Designing a nanobody against a Dreissena polymorpha peptidase A2 domain-containing protein

Target sequence, possibly one domain of the full protein: MKVQVGDVVVNAVVDSAAEVSIISDRVYQAIKRPPPKLRDVKLLTAGRKLSMQGSVVGPVKLKIGNCWYKEPLYVAPIVTYMLLGFDILVNR

Starting nanobody sequence: EVQLVESGGGLVEAGGSLRLSCVASGLTFSNYNMAWFRQVPGQEREFVSHISSSGGSTYYADSVKGRFTISRDNAKNAMYLQMNELKPDDTAVYYCAAVRASRLVFLDEGYFRFWGQGTQVTVSS

The site includes strands of the target that carry the nonpolar I22, V41, L43 and A76 alongside R39, K42, L44 and Y74, and a loop running from D15 to V20. The nanobody meets it mainly through CDR3, the loop in which all the replacements below lie. Numbering is sequential along each chain and follows no antibody scheme. All structures and changes in binding here come from computation, not experiment. Each mutant is made from, and compared with, the best design so far, called the template.

1. What happens when the binder takes R to W at position 103 and L to I at position 104? R103 touches the target's A46 and shares a backbone hydrogen bond with it, while L104 rests on the target's T45. The predicted effect is positive, and this mutant becomes the template. W103 keeps the backbone bond and lies against target residues T45, I78 and L83, while I104 reaches I22 and L43 as well as T45. The binder's R113 also gains a hydrogen bond to the backbone of the target's E19. Covering more nonpolar surface probably helps, though neither replacement can be credited alone.

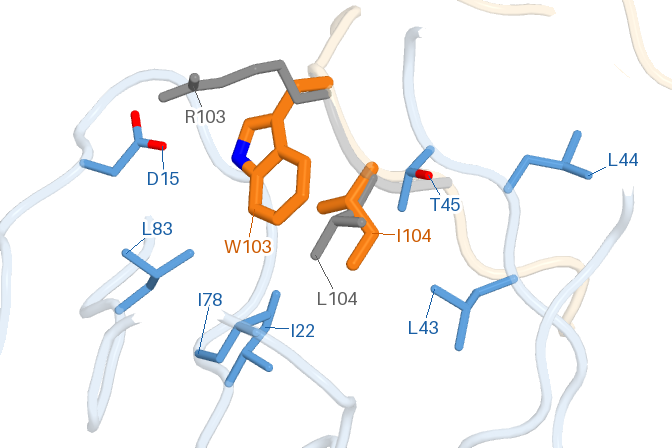
R to W at position 103 and L to I at position 104, with old side chains gray, new ones orange, and target residues including I22, L43, T45, I78 and L83 blue. In every panel, a dashed line is a polar contact in that particular model; the text follows the consensus of the predictions, so the two can differ.

2. How does F to L at position 106 fare, given that F106 sits among the target's V20, I22, V41, L43, Y74 and A76? The mutant scores far below the template. It cannot be placed reliably on the target, so its contacts are unknown. Leucine is nonpolar too, but may lack the size and flat shape needed to span this patch.

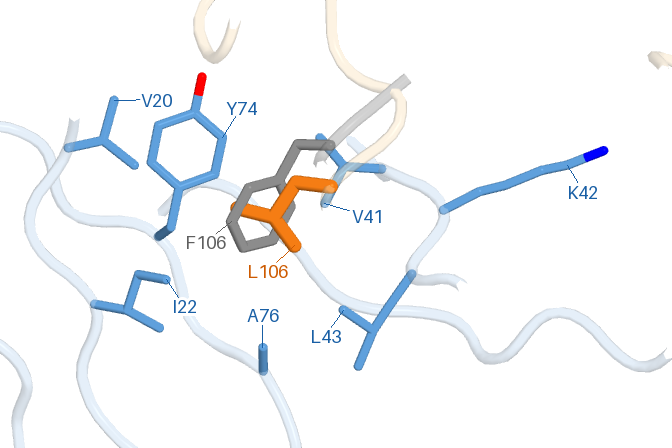
F to L at position 106, with target residues including V20, I22, V41, L43, Y74 and A76.

3. The binder's I104 touches the target's I22, L43 and T45. What follows from I to W at position 104? The modelled interaction gets much weaker. W104 still meets I22 and L43 and trades T45 for I78, but its neighbour W103 loses the target's T45 and L83, and the binder's R113 loses its hydrogen bond to the E19 backbone. Adjacent tryptophans may crowd each other here.

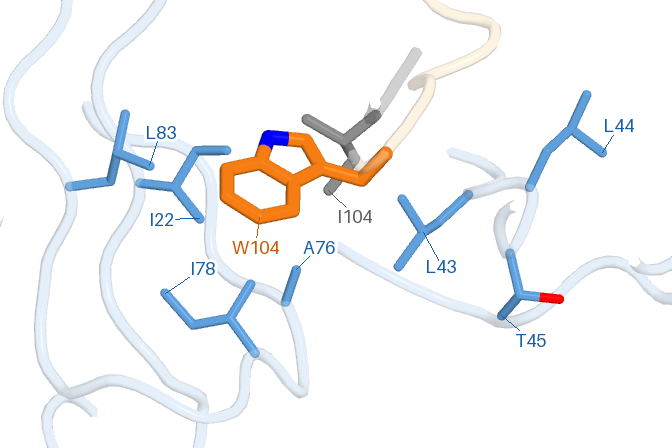
I to W at position 104, with target residues including I22, L43, T45, I78 and L83.

4. What does L to M at position 107 do, where L107 lies against the target's K42 and L44 and forms a backbone hydrogen bond with K42? It is predicted to weaken binding greatly. No dependable bound arrangement emerges. Perhaps the flexible, unbranched methionine fits this spot less snugly than leucine.

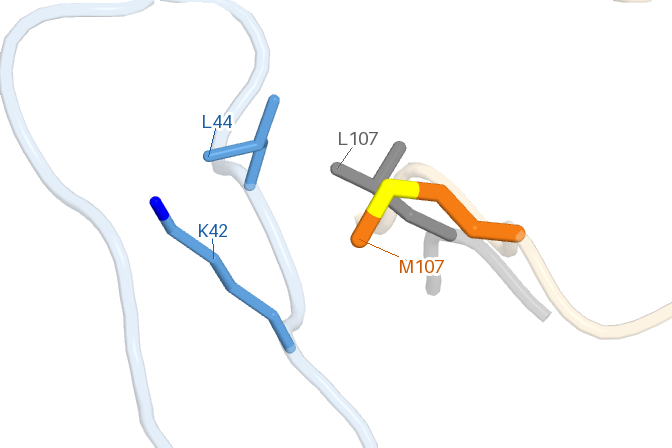
L to M at position 107, beside the target's K42 and L44.

5. What comes of pairing I to L at position 104 with Y to L at position 111? I104 contacts the target's I22, L43 and T45, while Y111 touches V20 and hydrogen bonds through its backbone to the target's Y74. This mutant is predicted to bind far worse. Its placement is uncertain, so contacts cannot say whether restoring the original leucine or removing the ring matters more.

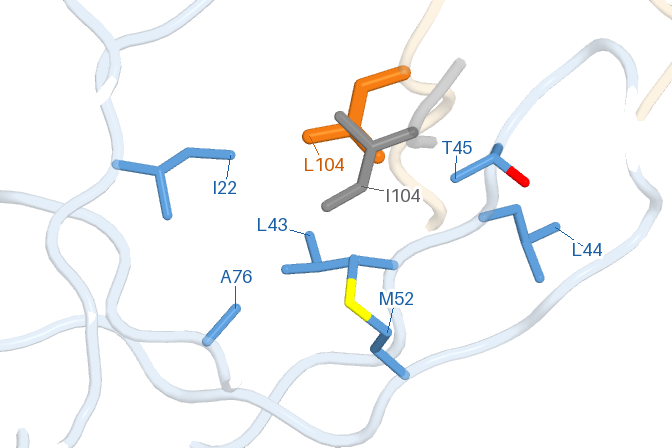
I to L at position 104, with target residues including I22, L43 and T45.

6. The binder's D108 forms a salt bridge with the target's R39, hydrogen bonds to Y74 and touches V41. What is the effect of D to A at position 108? The predicted effect is negative. A108 retains only the V41 contact. A methyl group offers neither charge nor a hydrogen bond acceptor, which is the likely cost.

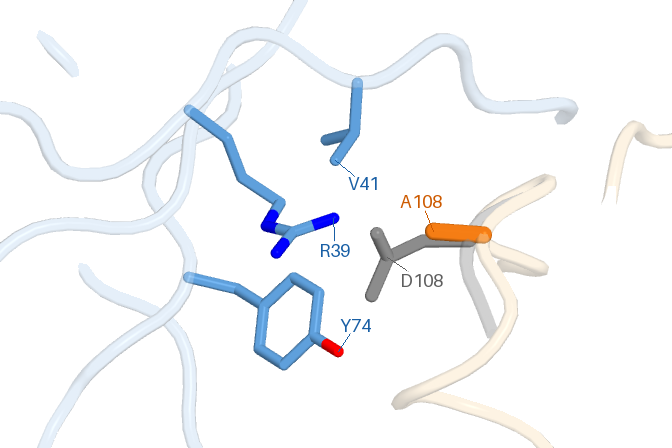
D to A at position 108, with the target's R39, V41 and Y74.

7. How do F to I at position 106 and R to P at position 113 fare together? F106 occupies the target's nonpolar patch, and R113 has a salt bridge to the target's E19 and a hydrogen bond to its backbone. The mutant scores below the template. I106 keeps V41, L43 and Y74 but misses V20, I22 and A76, and P113 makes no lasting contact. In CDR2, the binder's Y59 shifts from the target's S51 to K42. Reduced packing, lost charge pairing or both could be responsible.

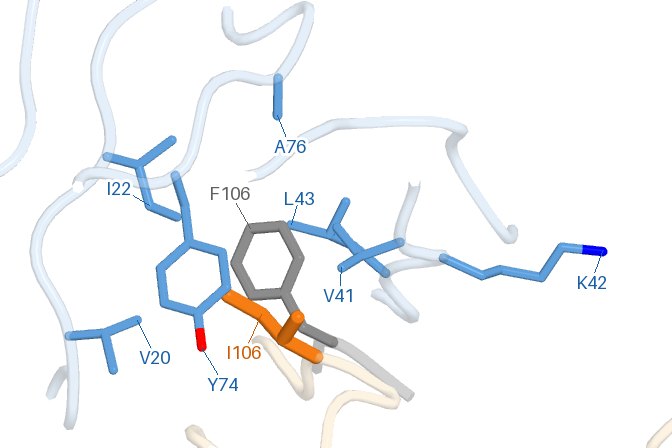
F to I at position 106, with target residues including V20, I22, V41, L43, Y74 and A76.

8. What about L to I at position 107, which swaps the leucine against the target's K42 and L44 for its isomer? Binding is predicted to be much worse, and the model settles on no trustworthy complex. Isoleucine branches closer to the backbone, which might disturb either the packing or the backbone bond to K42.

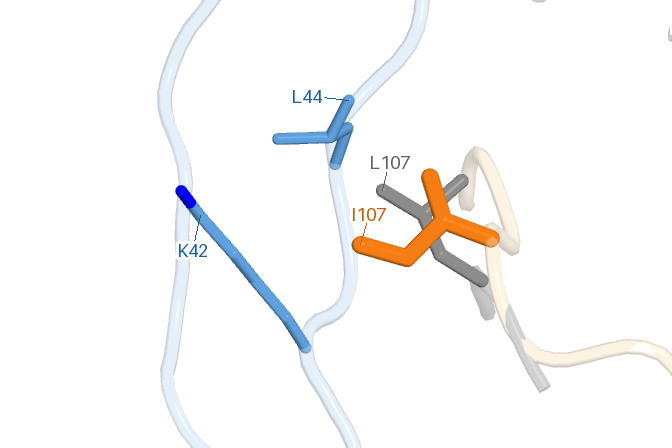
L to I at position 107, beside the target's K42 and L44.

9. The binder's V99 rests against the target's E19. What does V to E at position 99 bring? The predicted effect is strongly negative. There is no reliable structure to inspect, but repulsion between the new glutamate and E19 is a plausible cause.

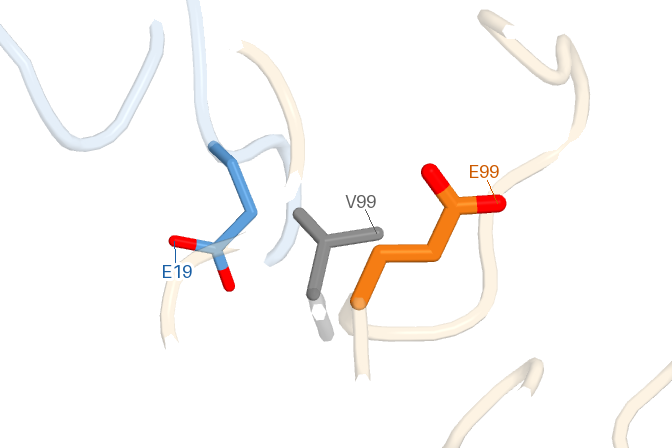
V to E at position 99, beside the target's E19.

10. What happens with R to A at position 113, where the arginine engages both the charge and the backbone of the target's E19? The mutant scores far below the template, with no well-defined position on the target. Losing the salt bridge may contribute. Yet mutant 7 also loses it and suffers less, so that contact does not explain the size of the drop.

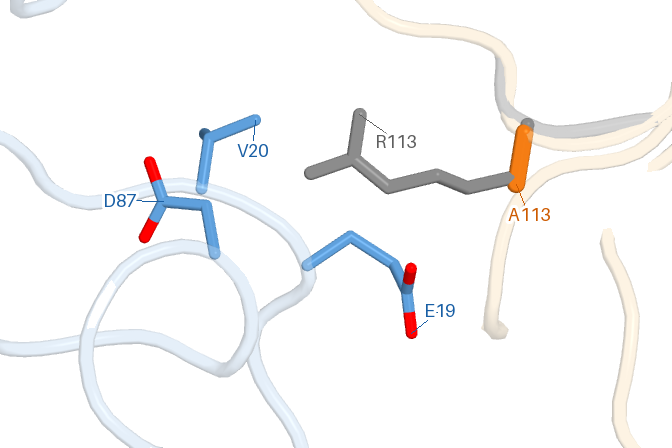
R to A at position 113, laid onto the template's pose, with the target's E19, V20 and D87.

11. The binder's S102 only grazes the target's A17 and A18. How does S to H at position 102 fare? It is predicted to strengthen binding, and the mutant becomes the new template. H102 lies against both alanines and hydrogen bonds to the target's D15. Elsewhere, the binder's D108 gains packing against Y74, while W103 loses the target's L83 and I104 loses T45. The larger, polar ring seems to bridge a gap that serine leaves open.

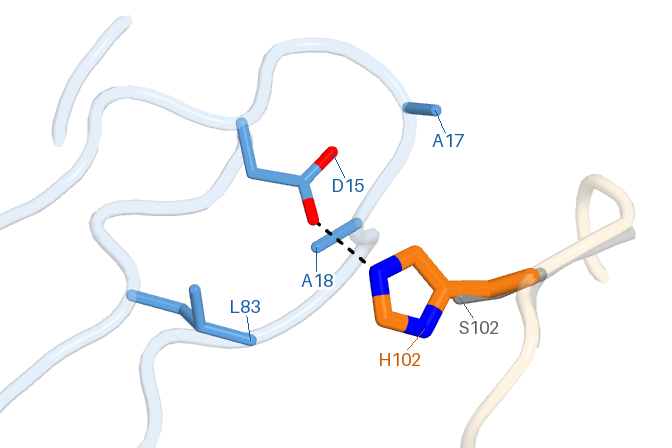
S to H at position 102, with the target's D15, A17, A18 and L83.

12. What does L to F at position 107 do at the contact with the target's K42 and L44? The modelled interaction gets weaker. F107 keeps both contacts and the backbone bond, but the binder's R100 loses a salt bridge with the target's E19, and F106 loses V20. Accommodating the ring may shift other parts of the loop.

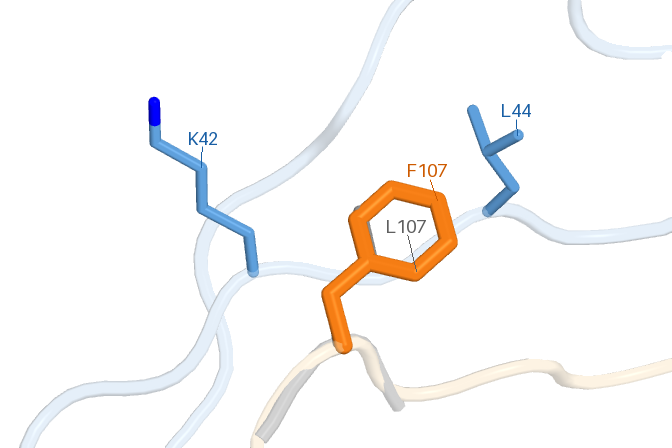
L to F at position 107, beside the target's K42 and L44.

13. What results from F to Y at position 106 with L to I at position 107? F106 sits in the target's nonpolar patch, and L107 lies on its K42 and L44. The pair is predicted to weaken binding sharply, and the bound geometry is unresolved. The isoleucine fares very poorly alone in mutant 8, so the effect of tyrosine's hydroxyl remains unknown.

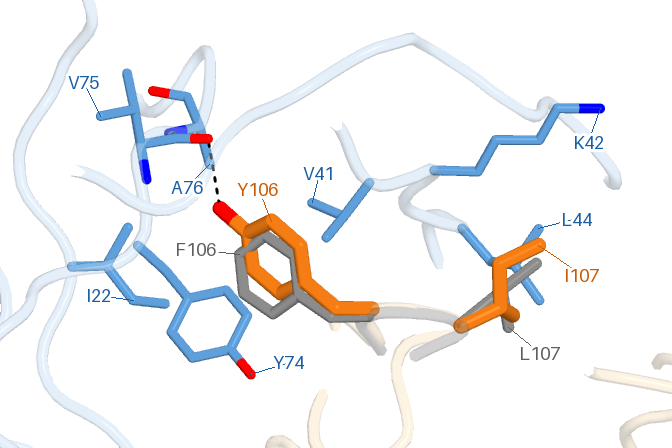
F to Y at position 106 and L to I at position 107, with target residues including I22, V41, K42, L44 and Y74.

14. The binder's I104 now touches the target's I22 and L43, which F106 also covers. How do I to P at position 104 and F to L at position 106 fare? The mutant scores far below the template. P104 keeps only I22, L106 keeps only V41, L43 and Y74, and the binder's W103 loses its backbone bond with A46. Proline may distort the loop, although the leucine alone is very costly in mutant 2.

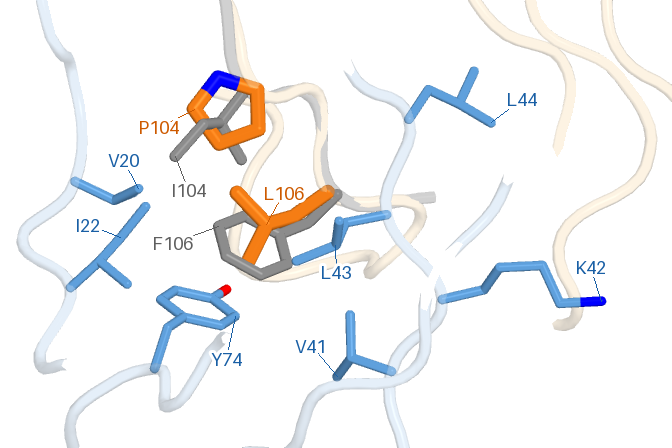
I to P at position 104 and F to L at position 106, with target residues including V20, I22, V41, L43 and Y74.

15. What follows from L to E at position 107 and D to Y at position 108? L107 meets the target's K42 and L44, while D108 engages R39, V41 and Y74. The modelled interaction gets far weaker, and no credible placement is found. Giving up both a nonpolar contact and the salt bridge is a likely reason, but their shares cannot be separated.

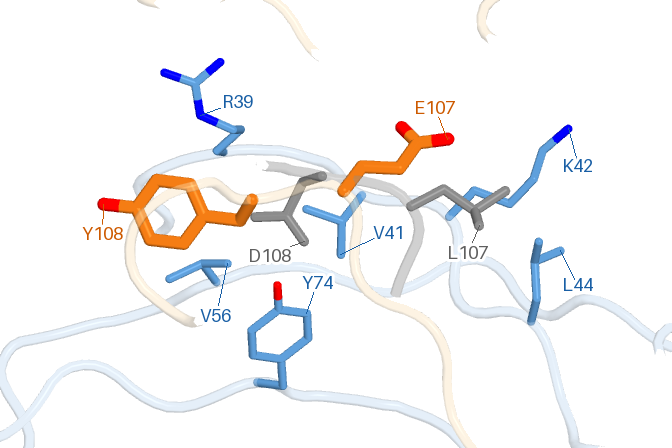
L to E at position 107 and D to Y at position 108, with target residues including R39, V41, K42, L44 and Y74.

16. What is the effect of R to Y at position 100 with F to I at position 106? R100 forms a salt bridge with the target's E19, hydrogen bonds to the S16 backbone and touches A17 and F86, while F106 spans the nonpolar patch. The mutant is predicted to bind much worse. Y100 merely brushes A17 and E19, and I106 misses V20 and A76. Either loss may contribute.

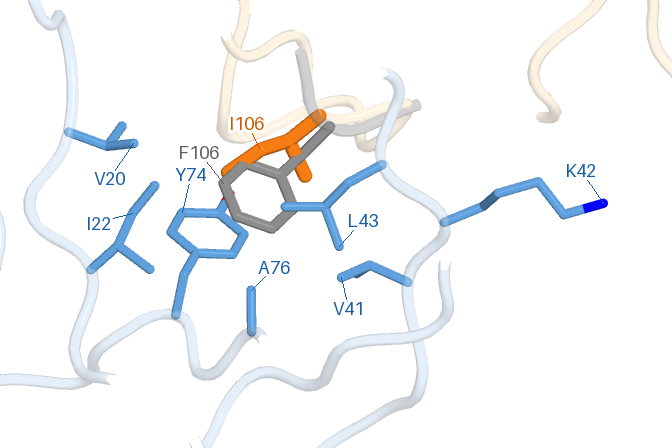
F to I at position 106, with target residues including V20, I22, V41, L43, Y74 and A76.

17. The binder's Y111 contacts the target's V20 and Y74, and R113 pairs with E19. What happens with Y to G at position 111 and R to T at position 113? The predicted effect is negative. G111 only skims E19 and Y74. T113 touches and hydrogen bonds to E19 but carries no charge, and the binder's R100 loses its own E19 salt bridge. Poorer charge pairing and the missing ring may both count.

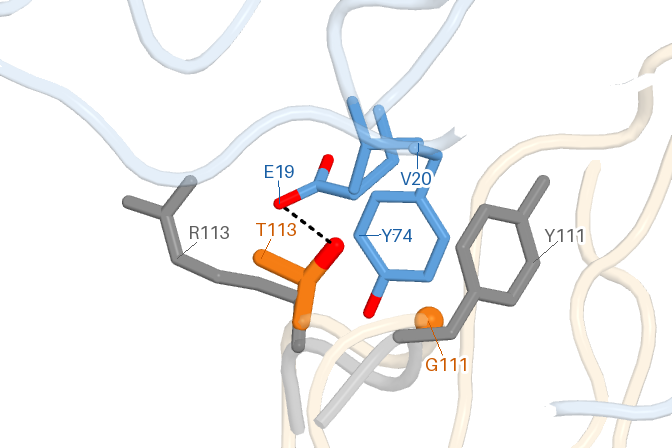
Y to G at position 111 and R to T at position 113, with the target's E19, V20 and Y74.

18. How does I to W at position 104 fare with H102 present, where I104 touches the target's I22 and L43? It scores far below the template. W104 keeps those contacts and adds the target's T45, M52 and I78, so the contacts do not explain the result. Together with mutant 3, this suggests that tryptophan is too bulky here, however much it touches.

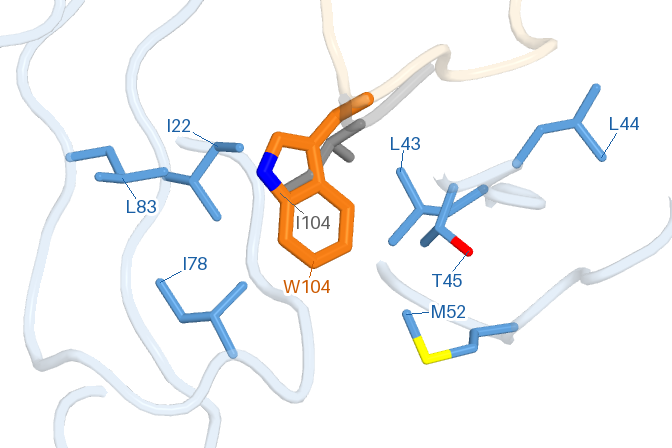
I to W at position 104, with target residues including I22, L43, T45, M52 and I78.

The best design is mutant 11, which carries S to H at position 102, R to W at position 103 and L to I at position 104. It is predicted to bind far better than the starting nanobody, with moderate confidence in the modelled interface.

Final sequence: EVQLVESGGGLVEAGGSLRLSCVASGLTFSNYNMAWFRQVPGQEREFVSHISSSGGSTYYADSVKGRFTISRDNAKNAMYLQMNELKPDDTAVYYCAAVRAHWIVFLDEGYFRFWGQGTQVTVSS

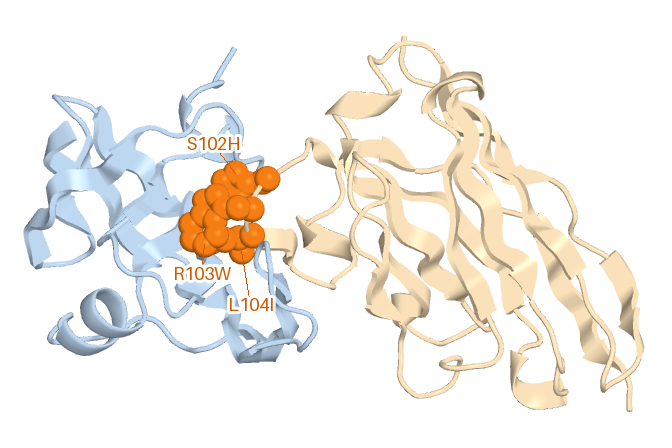
The final complex, with the target pale blue, the binder pale orange, and side chains that differ from the start as orange spheres.

The predictions favor a CDR3 whose backbone at positions 103, 105 and 107 pairs with the target's A46, L44 and K42, supported by closely fitting nonpolar side chains. They prefer phenylalanine at 106, in the patch around the target's I22, V41, L43 and Y74, and leucine at 107, against K42 and L44. Tryptophan at 103 and isoleucine at 104 are favored as a pair.

Around that core, the predictions favor polar partners: histidine at 102 for the target's D15, aspartate at 108 for its R39 and Y74, and arginine at 113 for its E19. Keeping the binder's R100 and Y111 also looks sensible, though both are changed only alongside other residues. They disfavor glutamate at 99, tryptophan at 104, and alanine at 108 or 113. Even mild-looking replacements, such as leucine at 106 or isoleucine or methionine at 107, carry a large predicted cost, which suggests that this site selects for shape as well as nonpolar character.